# A nanobody against an excisionase family DNA binding protein

The target was an excisionase family DNA binding protein from Actinomycetes.

Target sequence: MDSEDRLLTPGEVAALFRVDPKTVTRWAAAGRISSIRTPGGHRRFRESEVKKLLFGERGGPPPEQP

Starting nanobody, numbered sequentially: QVQLVESGGGLVQAGGSLRLSCAASGSISNVLRRGWYRQAPGKQRELVAAIIYTGSTNYADSVKGRFTISRDNAKNTVYLQMNSLKPGDTAVYYCNLALIERGLPEDYWGQGTQVTVSS

Co-folded model of the target and the binder:
Amino acid sequence: MDSEDRLLTPGEVAALFRVDPKTVTRWAAAGRISSIRTPGGHRRFRESEVKKLLFGERGGPPPEQP
Amino acid sequence: QVQLVESGGGLVQAGGSLRLSCAASGSISNVLRRGWYRQAPGKQRELVAAIIYTGSTNYADSVKGRFTISRDNAKNTVYLQMNSLKPGDTAVYYCNLALIERGLPEDYWGQGTQVTVSS
Repeated sequence: MDSEDRLLTPGEVAALFRVDPKTVTRWAAAGRISSIRTPGGHRRFRESEVKKLLFGERGGPPPEQP
Repeated sequence: QVQLVESGGGLVQAGGSLRLSCAASGSISNVLRRGWYRQAPGKQRELVAAIIYTGSTNYADSVKGRFTISRDNAKNTVYLQMNSLKPGDTAVYYCNLALIERGLPEDYWGQGTQVTVSS
């Protein structure tokens, strides 16, 4: 069976971060969050990438090194 | 401005336990995530444990079953209970707080606390 990463709408991402969906769209336009476009031109977000951002897993945040 | 102060680090024998604390002060609202990261000399920093606002947690595979993240929202404090410590857990541990400020995610970091596990 195919196992695929679920695609989220801007509204679903916004709910996870507790922000307005327009904020998520601005993040995507600025390259702060990865997105893909459907054939109809709508933005979608891979759930795995969104959760990595939510839990802070991606590359680790950049603290100052000792 | 937000300030994070870690405490609870130190020297402990293998098999022992430590509890780290990180108190946050300043303008704290819209908390997204609290977390603990660690960095050993010559290694990349890694996520150890995170807890998001819903209470959902995530742990590095290397610490599952031994470490527990918890929080006290009234005190703006996050904890890391570290049991069954191994020499490989030796590192500087950093506290992390992620907030949403004016529609932007902002991360704050503590200064780090050393944990040394001797055999």

No binding measurements were used here; every structure and outcome was computed.

## Around the target's Leu54 and Phe55

In the A50F and L104T variant, the binder's predicted hold on the target was far weaker. Its CDR2 residue Ala50 had packed against the target's Phe55, while Leu104 in CDR3 only grazed the target's Trp27. The variant had no reliable pose. Phenylalanine may have crowded Phe55, but neither swap was tested alone.

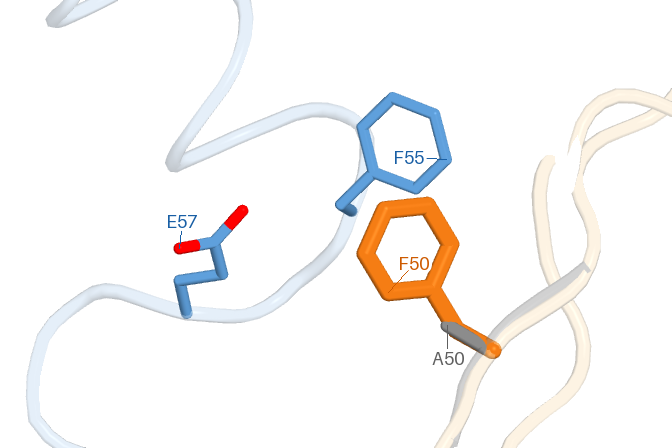
A50F laid onto the earlier design's pose near target Phe55 and Glu57, with the old side chain gray, the new one orange and target residues blue. Throughout, dashed lines are the polar contacts of just the one model drawn; only those that persist from model to model count as bonds in the text.

L32I and R33P, both in CDR1, greatly weakened predicted binding. The binder's Leu32 had rested on target Phe17 and Leu54, and its Arg33 had hydrogen-bonded to the Leu54 backbone while lying against Phe55 and Gly56. No convincing pose emerged. Proline cannot donate that bond, and both swaps could have distorted the loop.

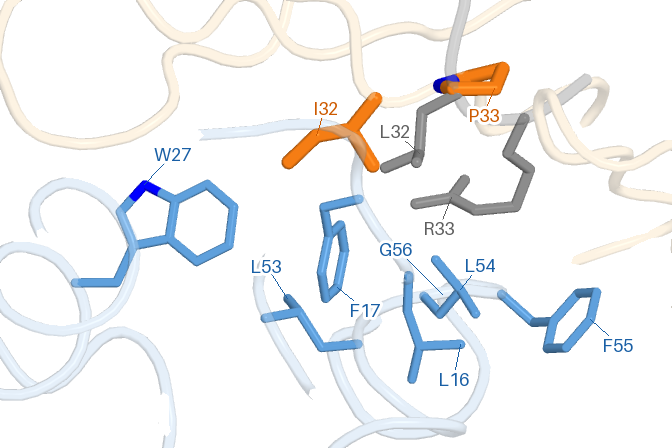
L32I and R33P near target Phe17, Leu54, Phe55 and Gly56.

## The three CDR loops

For N58Y with G103Q, the predicted outcome was a gain of affinity. In CDR2, Tyr58 kept asparagine's contact with target Phe55 and replaced its hydrogen bond to Glu57 with packing. In CDR3, Gly103 had made a backbone hydrogen bond to target Trp27; Gln103 instead lay against Val19 and Asp20, hydrogen-bonding to the Asp20 backbone and to Thr23. Although the binder's Ile100 lost touch with Trp27, both swaps were carried forward.

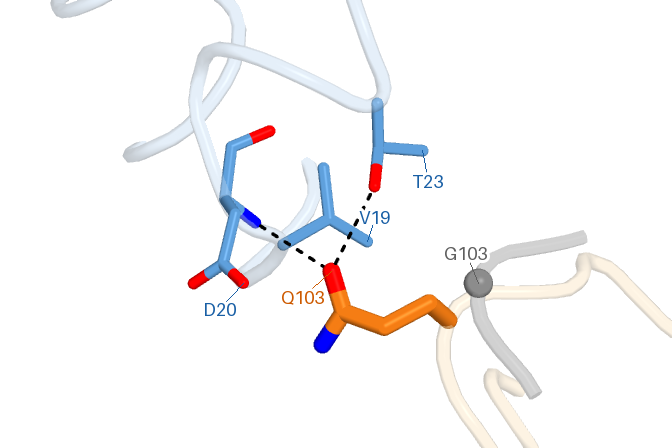
G103Q beside target Val19, Asp20 and Thr23.

With T57I and Q103Y in place, the modelled target was engaged far less well than by the best design so far. Binder position 57 only brushed target Phe55 with either residue. Tyr103 traded glutamine's contacts for packing on target Arg26 and a backbone hydrogen bond to Trp27. The binder's Leu104 gained target Trp27 and Arg32, but its Val31 lost a backbone hydrogen bond to Arg18 and its Ile100 left Val19. The ring may have displaced CDR3.

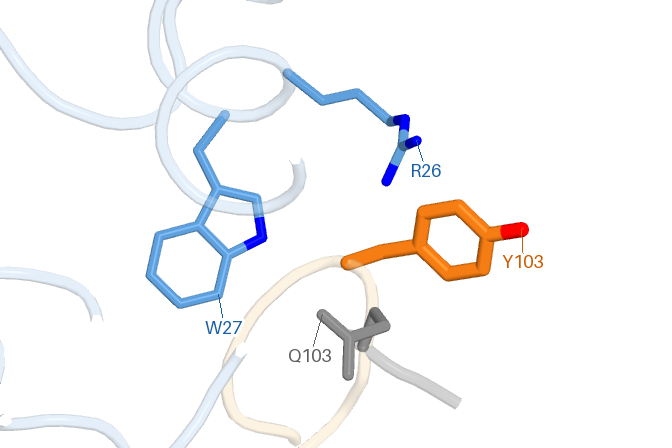
Q103Y near target Arg26 and Trp27, with the old binder laid onto the new pose.

In the R33N variant, predicted binding was weaker. The binder's Arg33 had by then been hydrogen-bonding to the backbone of both target Leu53 and Leu54 and packing against Phe55 and Gly56. Asparagine kept only the Leu54 bond, probably for lack of reach. The binder's Tyr58 also left target Glu57, and a new salt bridge from binder Asp107 to target Arg58 did not compensate.

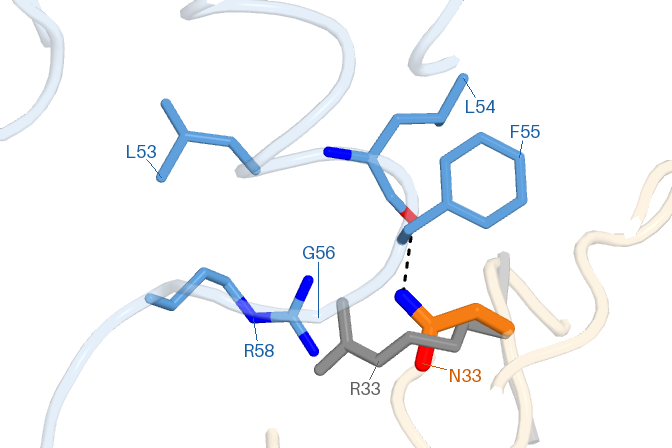
R33N near target Leu53, Leu54, Phe55, Gly56 and Arg58.

I52D and Y58I in CDR2 sharply reduced predicted affinity. The binder's Ile52 had covered target Leu54 and Phe55, and its Tyr58 had covered Phe55 and Glu57. The variant could not be placed with confidence. Burying a charge against hydrophobic residues is costly, making aspartate the likelier cause.

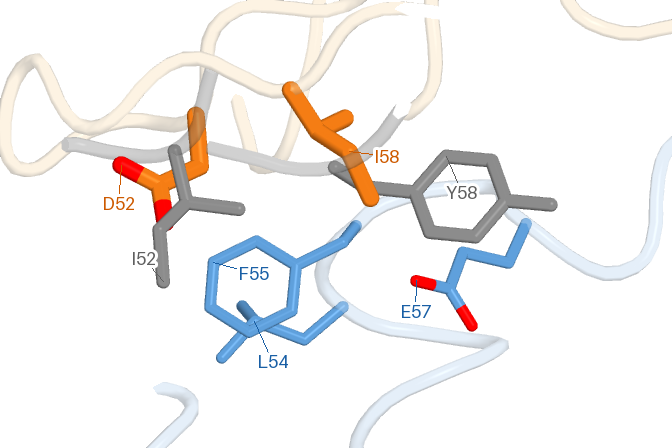
I52D and Y58I near target Leu54, Phe55 and Glu57.

For Y53S with I100W, the prediction was a large loss of affinity. Tyr53 in CDR2 had hydrogen-bonded to the target's Leu16 backbone and packed against Leu16 and Arg18, while binder Ile100 sat on target Val19. With no dependable pose, the effects of shrinking one side chain and enlarging the other remained unclear.

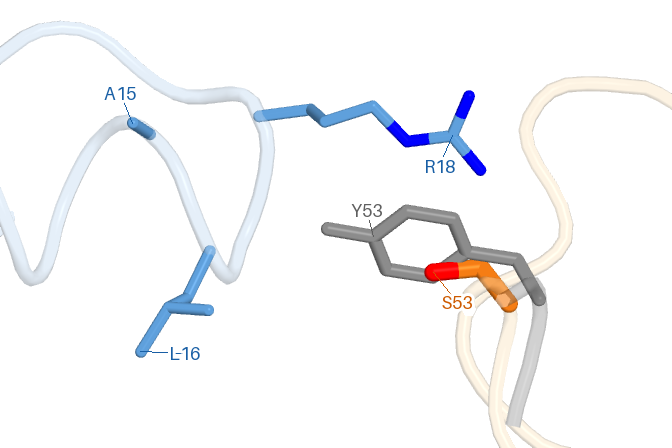
Y53S laid onto the earlier design's pose near target Ala15, Leu16 and Arg18.

With L104E in place, the target was predicted to be engaged better than by the best design so far. The binder's Leu104 had made no lasting contact, whereas glutamate formed salt bridges with target Arg26 and Arg32. Charge pairing plausibly explained the gain, and the swap was kept.

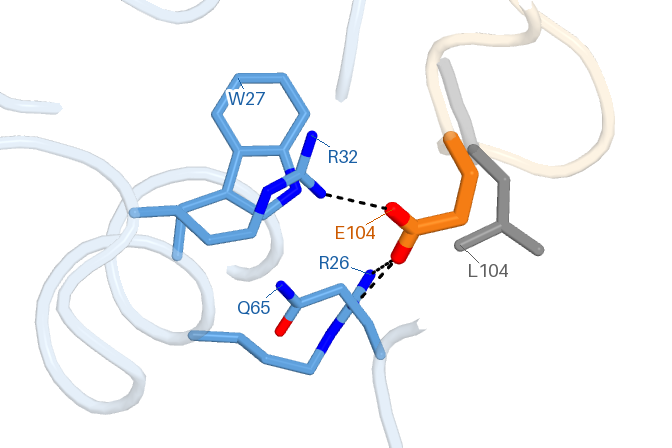
L104E near target Arg26, Trp27 and Arg32.

## CDR2 and the tip of CDR3

In the Y58A variant, the predicted hold was about the same. Alanine still touched target Phe55 but no longer Glu57. The ring therefore seemed dispensable, suggesting that the earlier paired gain owed more to G103Q. The binder retained Tyr58.

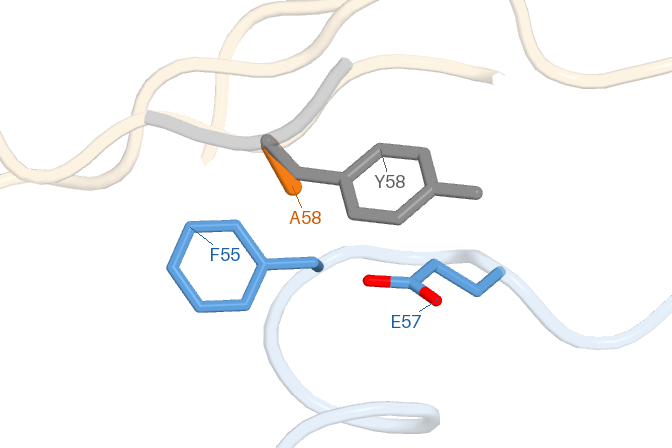
Y58A beside target Phe55 and Glu57.

Y53N and Y58V weakened predicted binding. The binder's Asn53 preserved the hydrogen bond to the target's Leu16 backbone and the Arg18 contact, but stopped packing on Leu16; its Val58 reached only Phe55. Binder Val31 and Ala50 lost target Arg18 and Phe55, respectively. Since position 58 had tolerated alanine, Y53N was the stronger suspect.

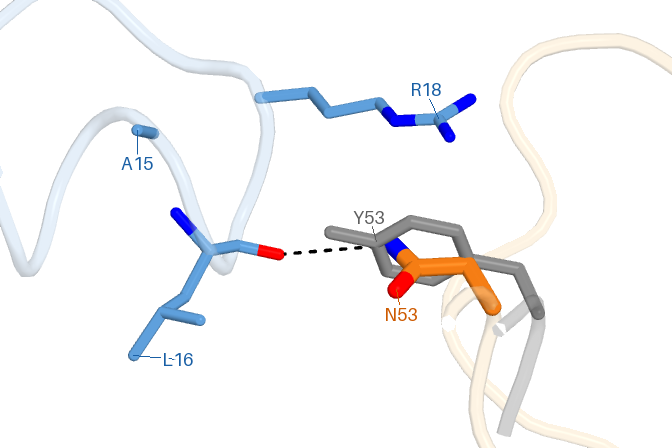
Y53N near target Ala15, Leu16 and Arg18.

For Q103K, the computed outcome was a loss of affinity. Lysine merely skimmed target Val19, Asp20 and Thr23, forfeiting glutamine's hydrogen bonds, and binder Glu104 lost its salt bridge to target Arg32. This lone swap suggested that the site suited an amide, which can both donate and accept hydrogen bonds.

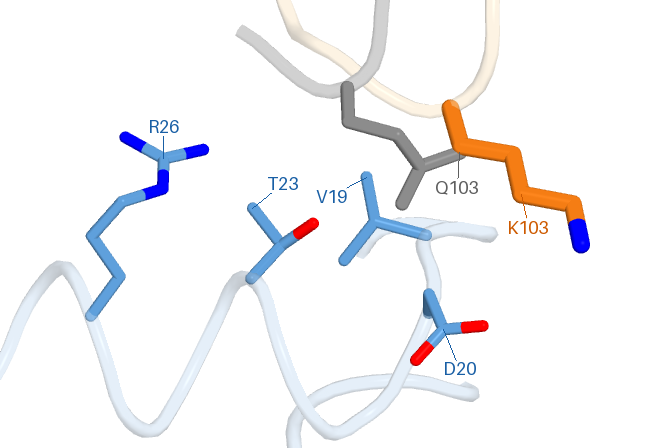
Q103K near target Val19, Asp20, Thr23 and Arg26.

With I100R and E104L, modelled engagement fell far below that of the best design so far. Binder position 100 moved from target Val19 to Phe17 and Arg18, bringing positive charges together, and Leu104 gave up the salt bridges, only grazing Trp27. The binder's Val31 lost its bond to Arg18, and its Gln103 lost Val19 packing and the Asp20 backbone bond. Both swaps probably hurt.

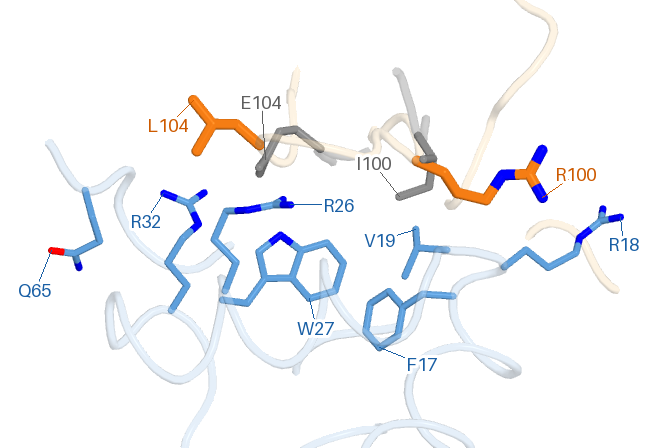
I100R and E104L near target Phe17, Arg18, Val19, Arg26 and Arg32.

In the Y53R and Y58E variant, the predicted hold was weaker. The binder's Arg53 lost target Leu16 and lay against Arg18, while its Glu58 stayed on Phe55 but sat near Glu57. Binder Val31 again lost its Arg18 bond. Each swap put like charges together, so repulsion was a reasonable explanation.

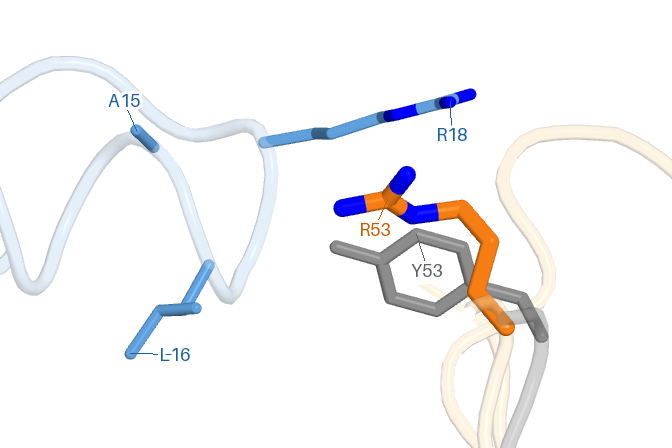
Y53R near target Ala15, Leu16 and Arg18.

I52S and E104H lowered predicted affinity. The binder's Ser52 scarcely reached target Leu54 and Phe55, and its His104 made no persistent contact in place of the salt bridges. Binder Arg33 also lost its bond to target Leu53, and binder Tyr53 its packing on Leu16. Either swap could have been responsible.

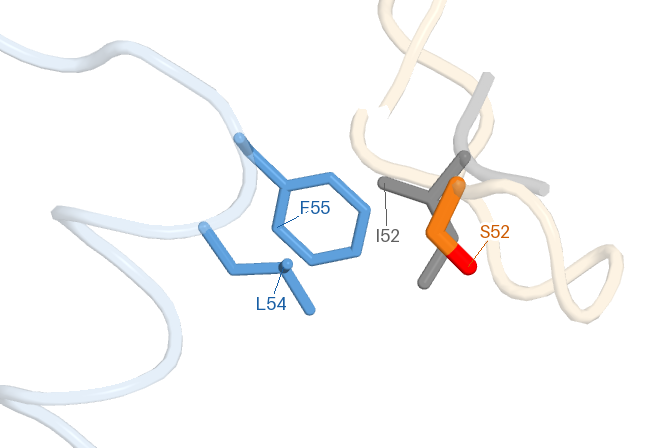
I52S beside target Leu54 and Phe55.

For Y53W with D107E, the predicted outcome was a gain of affinity. The binder's Trp53 kept the hydrogen bond to the target's Leu16 backbone and the packing on Arg18, though not on Leu16. In CDR3, Asp107 had lacked a stable contact, and Glu107 only brushed target Gly59 and Gly60. Binder Arg33 lost target Leu53, and binder Ala50 lost Phe55. These contacts did not explain the gain, but both swaps were carried forward.

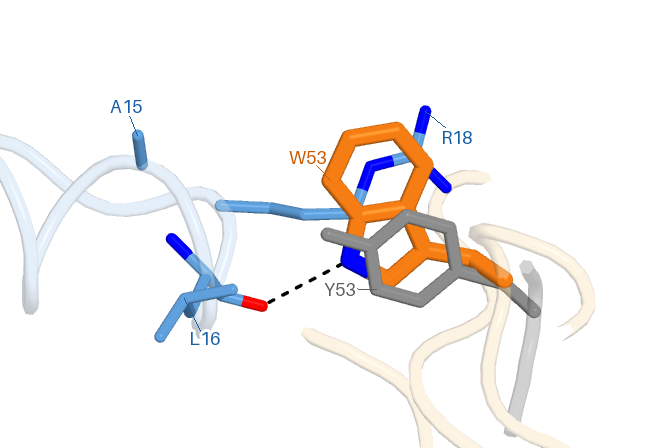
Y53W near target Ala15, Leu16 and Arg18.

With W53D and Q103H, the modelled target was held far less well than by the best design so far. The binder's Asp53 formed a salt bridge with target Arg18 but lost the packing and the Leu16 bond. Its His103 shed glutamine's contacts and hardly reached target Thr23. The new charge pair apparently could not offset these losses.

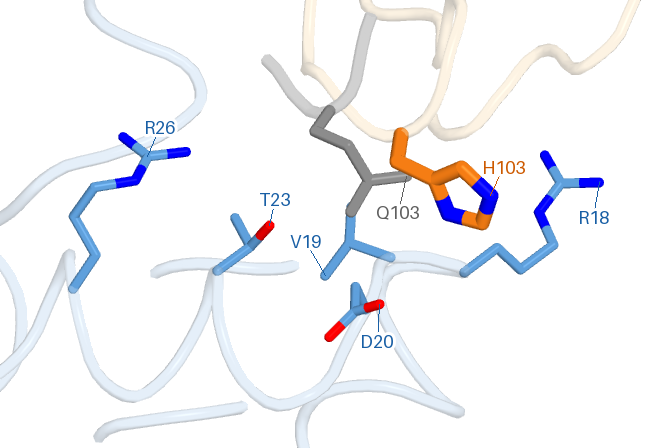
Q103H near target Arg18, Val19, Asp20, Thr23 and Arg26.

## The whole interface

The best design overall carried Y53W, N58Y, G103Q, L104E and D107E. It was predicted to bind far better than the starting nanobody, with moderate confidence in its modelled interface.

Final sequence: QVQLVESGGGLVQAGGSLRLSCAASGSISNVLRRGWYRQAPGKQRELVAAIIWTGSTYYADSVKGRFTISRDNAKNTVYLQMNSLKPGDTAVYYCNLALIERQEPEEYWGQGTQVTVSS

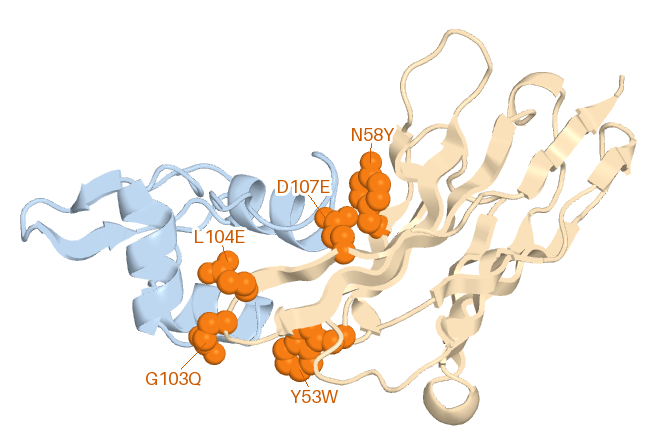
The final complex, with the target pale blue, the binder pale orange and side chains that differ from the start shown as orange spheres.

The predictions favored hydrophobic cover for the target's Phe17, Leu54, Phe55 and Val19, supplied by the binder's Leu32, Ile52 and Ile100, together with a long Arg33 reaching the Leu54 backbone. Single swaps most clearly supported that arginine, glutamine at binder position 103 for target Asp20 and Thr23, and glutamate at 104 for target Arg26 and Arg32. Paired swaps suggested a hydrogen-bonding aromatic at binder position 53, against target Leu16 and Arg18, while position 58 tolerated alanine.

The predictions disfavored replacing Gln103 with lysine or a ring. Less certainly, they argued against bulk at binder positions 50 and 100, proline at 33, polar residues at 52, and like charges beside the target's Arg18 or Glu57.